The target is 3-oxoacyl-ACP reductase from Paenibacillus: MEDLHGKIALVTGSTSGIGKAAAIELARNGVKVAVHGMNEERGRQVVEEISEFGGDAVFIRQNLSLREAPKQLVERIVDHYGGLDILVNNAALICNKPMEDIQHEDWDSLFEVNVKAPFFLTQKALPWLKRSGEGAVIHVSSINRLVNCSNNLVYDAMKAALNHMSRGLSMDLREANIRVNAIMPGGTATPLLNEWFSMTHRSPKEIEQIYKEARNVATPEQIANVIVMLASSRSSWINGAEIPVDGGYHIGS

The starting binder is a nanobody, numbered sequentially: DVQLVESGGGLVQAGGSLGLSCAASGTSASDTIMGWYRQAPGKQREMVATSFSIGILDYADSAKGRFTISRDNAKNTVYLQMNSLKPEDTAVYYCNYLFFANDGPLKEYWGQGTQVTVSS

Co-folded model of the target and the binder:
Amino acid sequence: MEDLHGKIALVTGSTSGIGKAAAIELARNGVKVAVHGMNEERGRQVVEEISEFGGDAVFIRQNLSLREAPKQLVERIVDHYGGLDILVNNAALICNKPMEDIQHEDWDSLFEVNVKAPFFLTQKALPWLKRSGEGAVIHVSSINRLVNCSNNLVYDAMKAALNHMSRGLSMDLREANIRVNAIMPGGTATPLLNEWFSMTHRSPKEIEQIYKEARNVATPEQIANVIVMLASSRSSWINGAEIPVDGGYHIGS
Amino acid sequence: DVQLVESGGGLVQAGGSLGLSCAASGTSASDTIMGWYRQAPGKQREMVATSFSIGILDYADSAKGRFTISRDNAKNTVYLQMNSLKPEDTAVYYCNYLFFANDGPLKEYWGQGTQVTVSS
């Protein structure tokens, strides 16, 4: 997408999974990408992958559970690239516990990373997103905003909050030409699934067939393609959307 | 720490059926692999059936059509229904549990094993 060339993006939680795929695909479209996460080695590897096809990326280590993290992260991106056009709020924590076992720390950590960090990143990025004239914010939510999973109560609540916040931000930032949208992935292939395919020596054709049989599991690249589309001017009339990216799973299986 | 509790083993005649279960505790991981392996005397441990929390299932050729793996994510429990049992299915059956710690290494846990004996 030629309109993306030269734009500057932050993708949070982009050392693996959907975030990594989004960072790579944005970079393939000529976007300068700030790769973010906690793991220095995995972050360096993503930047190297991007460099191999001639893309432009930098890795920024940051713990989004810290109060000052959103400010510091935006400052480091602006110091390096001179601006920010695209914010992909993808970093999230998961808490899989029965309701009776949930601790205050679980609530606090999930709320801080999954809800507060996206808000304050958008706030701190706001001067730069305004200056862009084509600012775009994409929230990576979950179909769990629409359907609940057992033992995921706090996570599901955070994703519902994230969706509603995304709609509100789209209204509040409309006059600044900033679009704000949420995507809602369903089941998505993970590093664990890929590790298992490697451990069992699965061929690419066997892997492709396994995805076909699953029907409700997307690759990270299938999700990333939607993120890139929402960052693009081709989606200029999409704002305040909550878009399922689940192959129709949430409608009925 | 993660603990795995297997149950359901025992003695059964050839052609019979047996159900195994394995409950995992001490974990909050949401993306997990749970499966069953078996080890007959003098043989290497081999995969029997594997279930992914995202809904993918995988079976060894020897288990296809006879064994059914299922899981209950709410109870963090995996089940193996074994039908049309043969003496060759005699082994210790082990529950296996895999996940990535947050930004950390792959974690792998094994149950203590439950004996399945199929008499002719």

The site centres on the target's hydrophobic helical residues Leu192, Leu193, Trp196 and Met199, with Arg42, Asn96, Thr190 and Arg202 offering polar contacts. All structures and binding changes here are computed, not measured. Swapped residues are always the binder's, and the residues they touch are the target's.

Q: In CDR2, Ile54 packs on Leu193, and Ile56 on Leu193, Ile210 and Ala214. Which prediction fits Ile54 to Tyr plus Ile56 to Met: stronger binder, weaker binder or no change?

A: Weaker binder, with no reliable pose. The longer side chains may crowd the surface around Leu193.

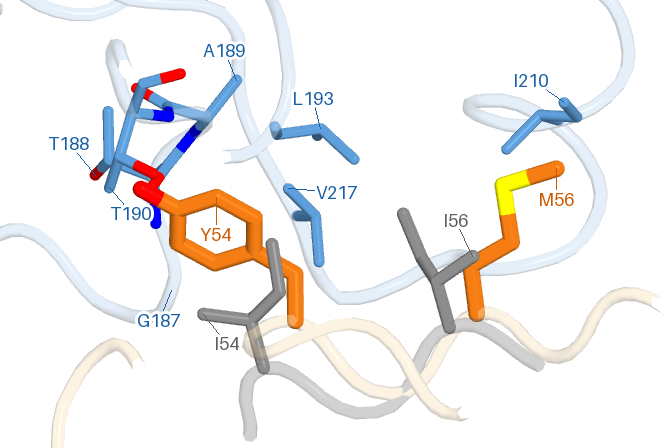
Ile54 to Tyr and Ile56 to Met, overlaid on the earlier pose near Leu193 and Ile210, with old side chains gray, new ones orange and target residues blue. Only one of the repeated predictions is pictured each time, with dashes for its possible hydrogen bonds; the description keeps to bonds found in a majority of the models.

Q: Ser28 in CDR1 hydrogen-bonds backbone to backbone with Asn96 and rests on Lys97, while Asn102 in CDR3 has no steady partner. Would Ser28 to Asn, Ile56 to Val and Asn102 to Tyr tighten or loosen the predicted grip?

A: Loosen it. The pose is uncertain, so contacts cannot say which swap is responsible.

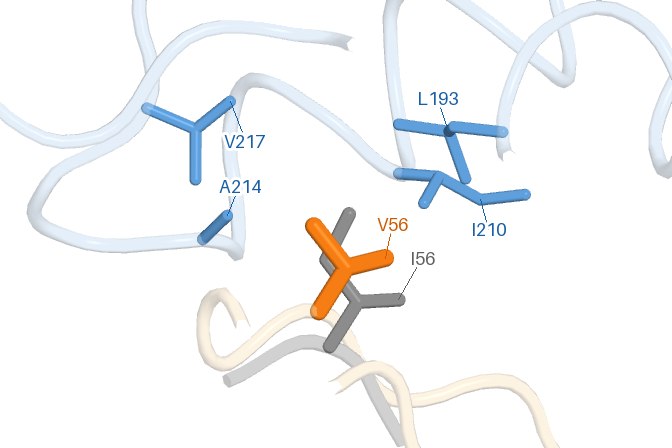
Ile56 to Val beside Leu193, Ile210 and Ala214.

Q: Phe52 in CDR2 lies against Leu193 and Trp196, and Leu98 in CDR3 against Met199. Are Phe52 to Trp and Leu98 to Phe bad news for predicted binding?

A: Yes, it suffers, and no clear pose emerges. Both swaps add rigid bulk, perhaps more than fits.

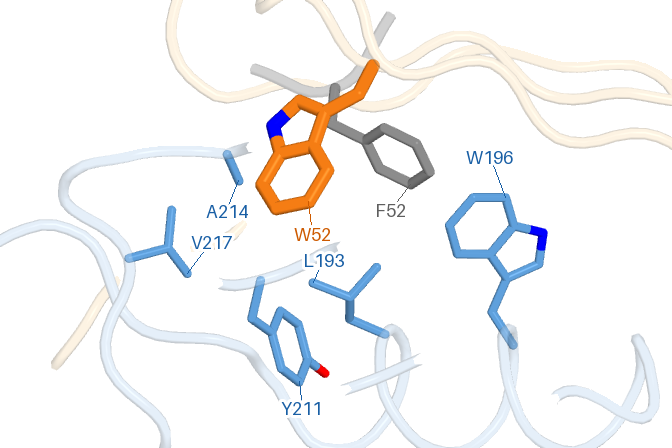
Phe52 to Trp beside Leu193 and Trp196.

Q: Thr32 in CDR1 grazes Leu192, Ile54 meets Leu193, and Leu98 meets Met199. Could Thr32 to Ser, Ile54 to Pro and Leu98 to Phe cost some predicted grip?

A: Yes, it loosens, leaving the pose in doubt. Proline may distort CDR2, and Phe98 now appears in two weaker variants.

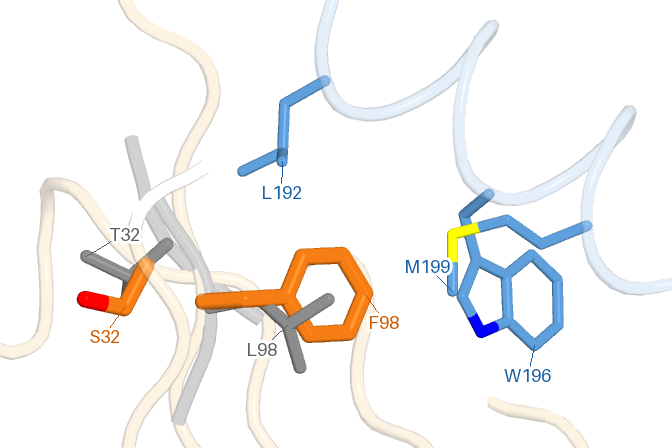
Leu98 to Phe and Thr32 to Ser, overlaid near Leu192, Trp196 and Met199.

Q: The starting design still leads, with Ile56 reaching Ile210, Leu98 on Met199 and Asn102 free. Sort Ile56 to Val, Leu98 to Met and Asn102 to Tyr by predicted binding: stronger, weaker or unchanged?

A: Stronger, and all three carry forward. Val56 trades Ile210 for Val217, Met98 packs on Trp196, and Tyr102 brushes Met38, although Ser28 loses its hydrogen bond and the binder's Phe100 leaves Pro191. The earlier variant with Val56 and Tyr102 was weaker, so flexible Met98 probably helps, Asn28 hurts, or both.

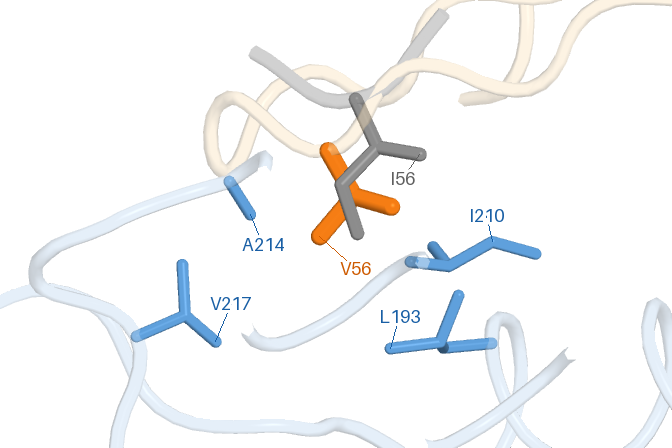
Ile56 to Val among Leu193, Ile210, Ala214 and Val217.

Q: In CDR1, Ala29 skims Asn96, and Ile33 packs on Leu192 and Trp196. Would Ala29 to Glu and Ile33 to Ser tighten or loosen the modelled grip?

A: Tighten it, and both join the best design so far. Glu29 only skims Asn96 and Ser33 only skims Leu192, but Phe52 gains Leu192, and Ile54 packs on Thr190 and Leu193. The smaller serine may let CDR2 settle closer.

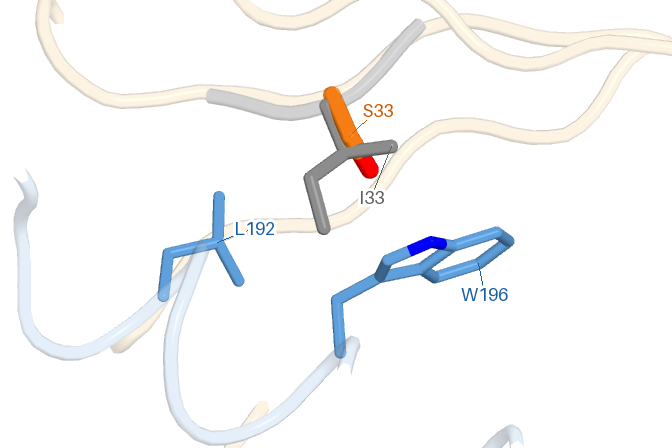
Ile33 to Ser beside Leu192 and Trp196.

Q: In CDR2, Thr50 packs on Trp196 and Tyr59 grazes Arg202; in CDR3, Asp103 now hydrogen-bonds to Asn39. Are Thr50 to Tyr, Tyr59 to Asp and Asp103 to Tyr bad news for computed binding?

A: Yes, it suffers badly, with no dependable pose. Tyr50 may crowd Trp196, and Tyr103 puts a ring where a small polar group fitted.

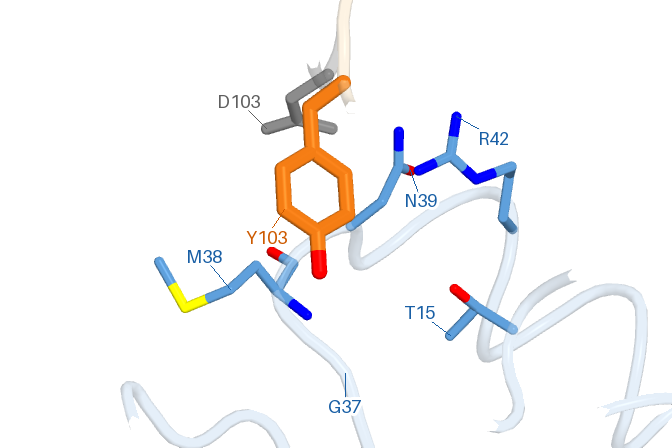
Asp103 to Tyr, overlaid near Met38, Asn39 and Arg42.

Q: Ser28 now lightly touches Asn96 and Lys97, while Phe52 spans Leu192, Leu193 and Trp196. Could Ser28 to Thr and Phe52 to Trp cost some expected grip?

A: Yes, a great deal, and the pose is unresolved. Both variants with Trp52 fare worse, suggesting limited room, though neither isolates it.

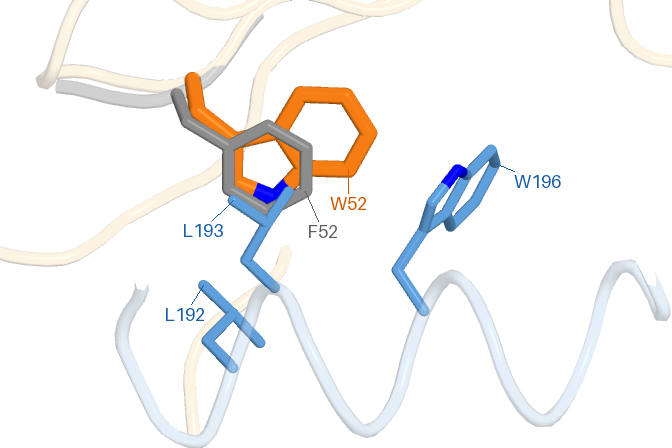
Phe52 to Trp against Leu192, Leu193 and Trp196.

Q: Thr32 and Ser33 brush Leu192, and Asp103 bonds to Asn39. Are Thr32 to Ser, Ser33 to Pro and Asp103 to Gly predicted to give a stronger, weaker or unchanged binder?

A: Much weaker, without a trustworthy pose. Proline could strain CDR1, while glycine removes the side chain facing Asn39.

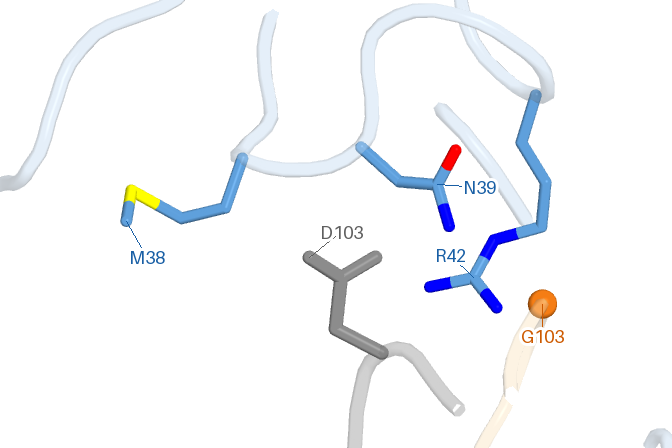
Asp103 to Gly, overlaid near Asn39 and Arg42.

Q: Glu29 skims Asn96, Ser33 skims Leu192, and Val56 packs on Leu193 and Val217. Would Glu29 to Tyr, Ser33 to Ile and Val56 to Leu tighten or loosen the predicted grip?

A: Loosen it sharply, leaving no clear pose. Ile33 merely restores the starting residue, so the size of the drop hints that Tyr29 or Leu56 fits poorly.

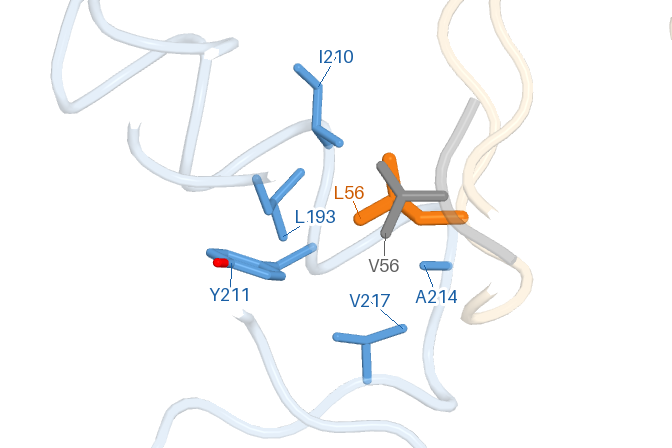
Val56 to Leu among Leu193, Ala214 and Val217.

Q: Thr32 grazes Leu192, and Ile54 packs on Thr190 and Leu193. Asp58 in CDR2 hydrogen-bonds to Trp196 and forms a salt bridge with Arg202. Are Thr32 to Phe, Ile54 to Val and Asp58 to Leu bad news for modelled binding?

A: Yes, it falls steeply, and the pose is uncertain. Leucine can make neither of Asp58's polar bonds, a plausible cause.

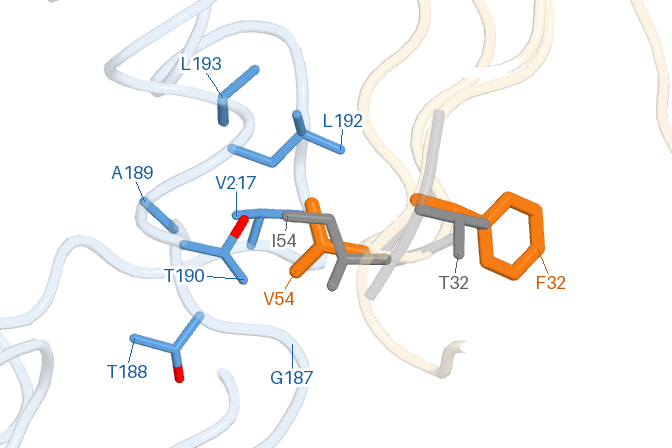
Ile54 to Val and Thr32 to Phe near Thr190, Leu192 and Leu193.

Q: Asp31 in CDR1 hydrogen-bonds to Thr190 and rests on Leu192, Gly55 in CDR2 brushes Ala214, and Asp58 pairs with Arg202. Could Asp31 to Asn, Gly55 to Asp and Asp58 to Gln cost some predicted grip?

A: Yes, it loosens greatly, with no settled pose. The amides may be poor substitutes for charged aspartates, and Asp55 brings charge near a nonpolar surface.

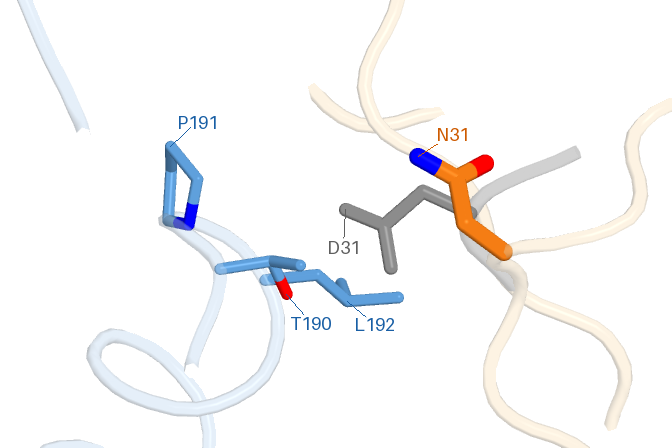
Asp31 to Asn, overlaid near Thr190, Pro191 and Leu192.

Q: Ser30 in CDR1 packs on Ile94, and Phe100 in CDR3 on Pro191, Leu192 and Glu195. Sort Ser30 to Val plus Phe100 to Lys by expected binding: stronger, weaker or unchanged?

A: About unchanged, so neither is kept. Val30 adds Asn96. Lys100 still packs on Pro191 and Leu192 and forms a salt bridge with Glu195, but sits near the like-charged Arg42. Elsewhere, Asp31 bonds to Leu192's backbone, Asp103 pairs with Arg42, and Met98 loses a contact with Met199. Gains and losses probably cancel.

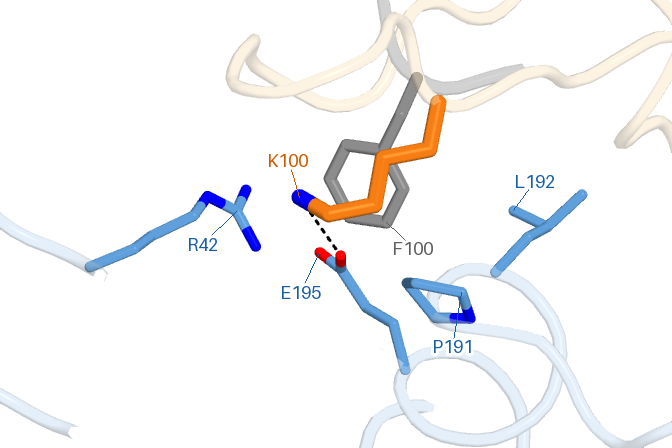
Phe100 to Lys among Arg42, Pro191, Leu192 and Glu195.

Q: In CDR3, Phe99 grazes Leu192, while Pro105 and Lys107 have no steady partners. Would Phe99 to Ile, Pro105 to Thr and Lys107 to Leu tighten or loosen the computed grip?

A: Tighten it, and all three are kept. Only Thr105 touches the target, brushing Asn39, so the benefit is probably indirect, through loop shape. Ser28 regains its bond with Asn96, Asp31 bonds to Leu192's backbone, and Ile54 reaches Ala189, while the binder's Leu106 leaves Met199.

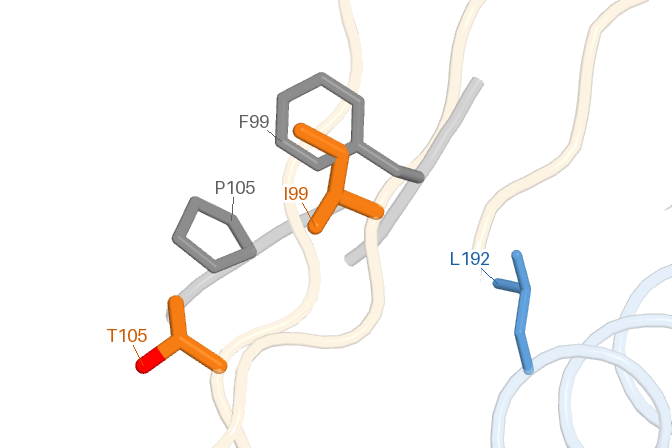
Phe99 to Ile and Pro105 to Thr, shown with Leu192.

That variant is the best overall, with a confidently modelled interface and far stronger predicted binding than the start: DVQLVESGGGLVQAGGSLGLSCAASGTSESDTSMGWYRQAPGKQREMVATSFSIGVLDYADSAKGRFTISRDNAKNTVYLQMNSLKPEDTAVYYCNYMIFAYDGTLLEYWGQGTQVTVSS

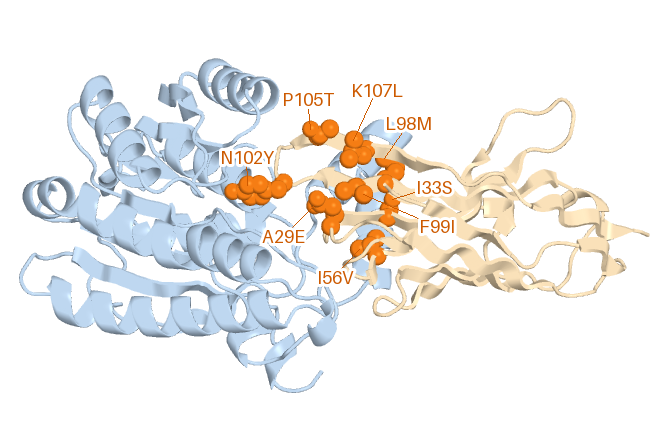
The final complex, with the target pale blue, the binder pale orange and changed side chains as orange spheres.

The predictions favor a snug nonpolar cover for the target's helical patch. The binder's Phe52 and Met98 meet Leu192 and Trp196, Val56 meets Leu193, Ala214 and Val217, Ile54 rests on Ala189 and Thr190, and Phe100 covers Pro191. Small side chains at binder positions 33 and 50 appear to leave room for this packing.

Around the patch, the predictions favor keeping the binder's Asp31 for Thr190, Asp58 for Trp196 and Arg202, Asp103 near Asn39, and Ser28 for Asn96's backbone. They discourage larger rings at 50, 52, 54 and 98, proline at 33 or 54, and replacing those aspartates. Because swaps always come in groups, each preference remains an inference.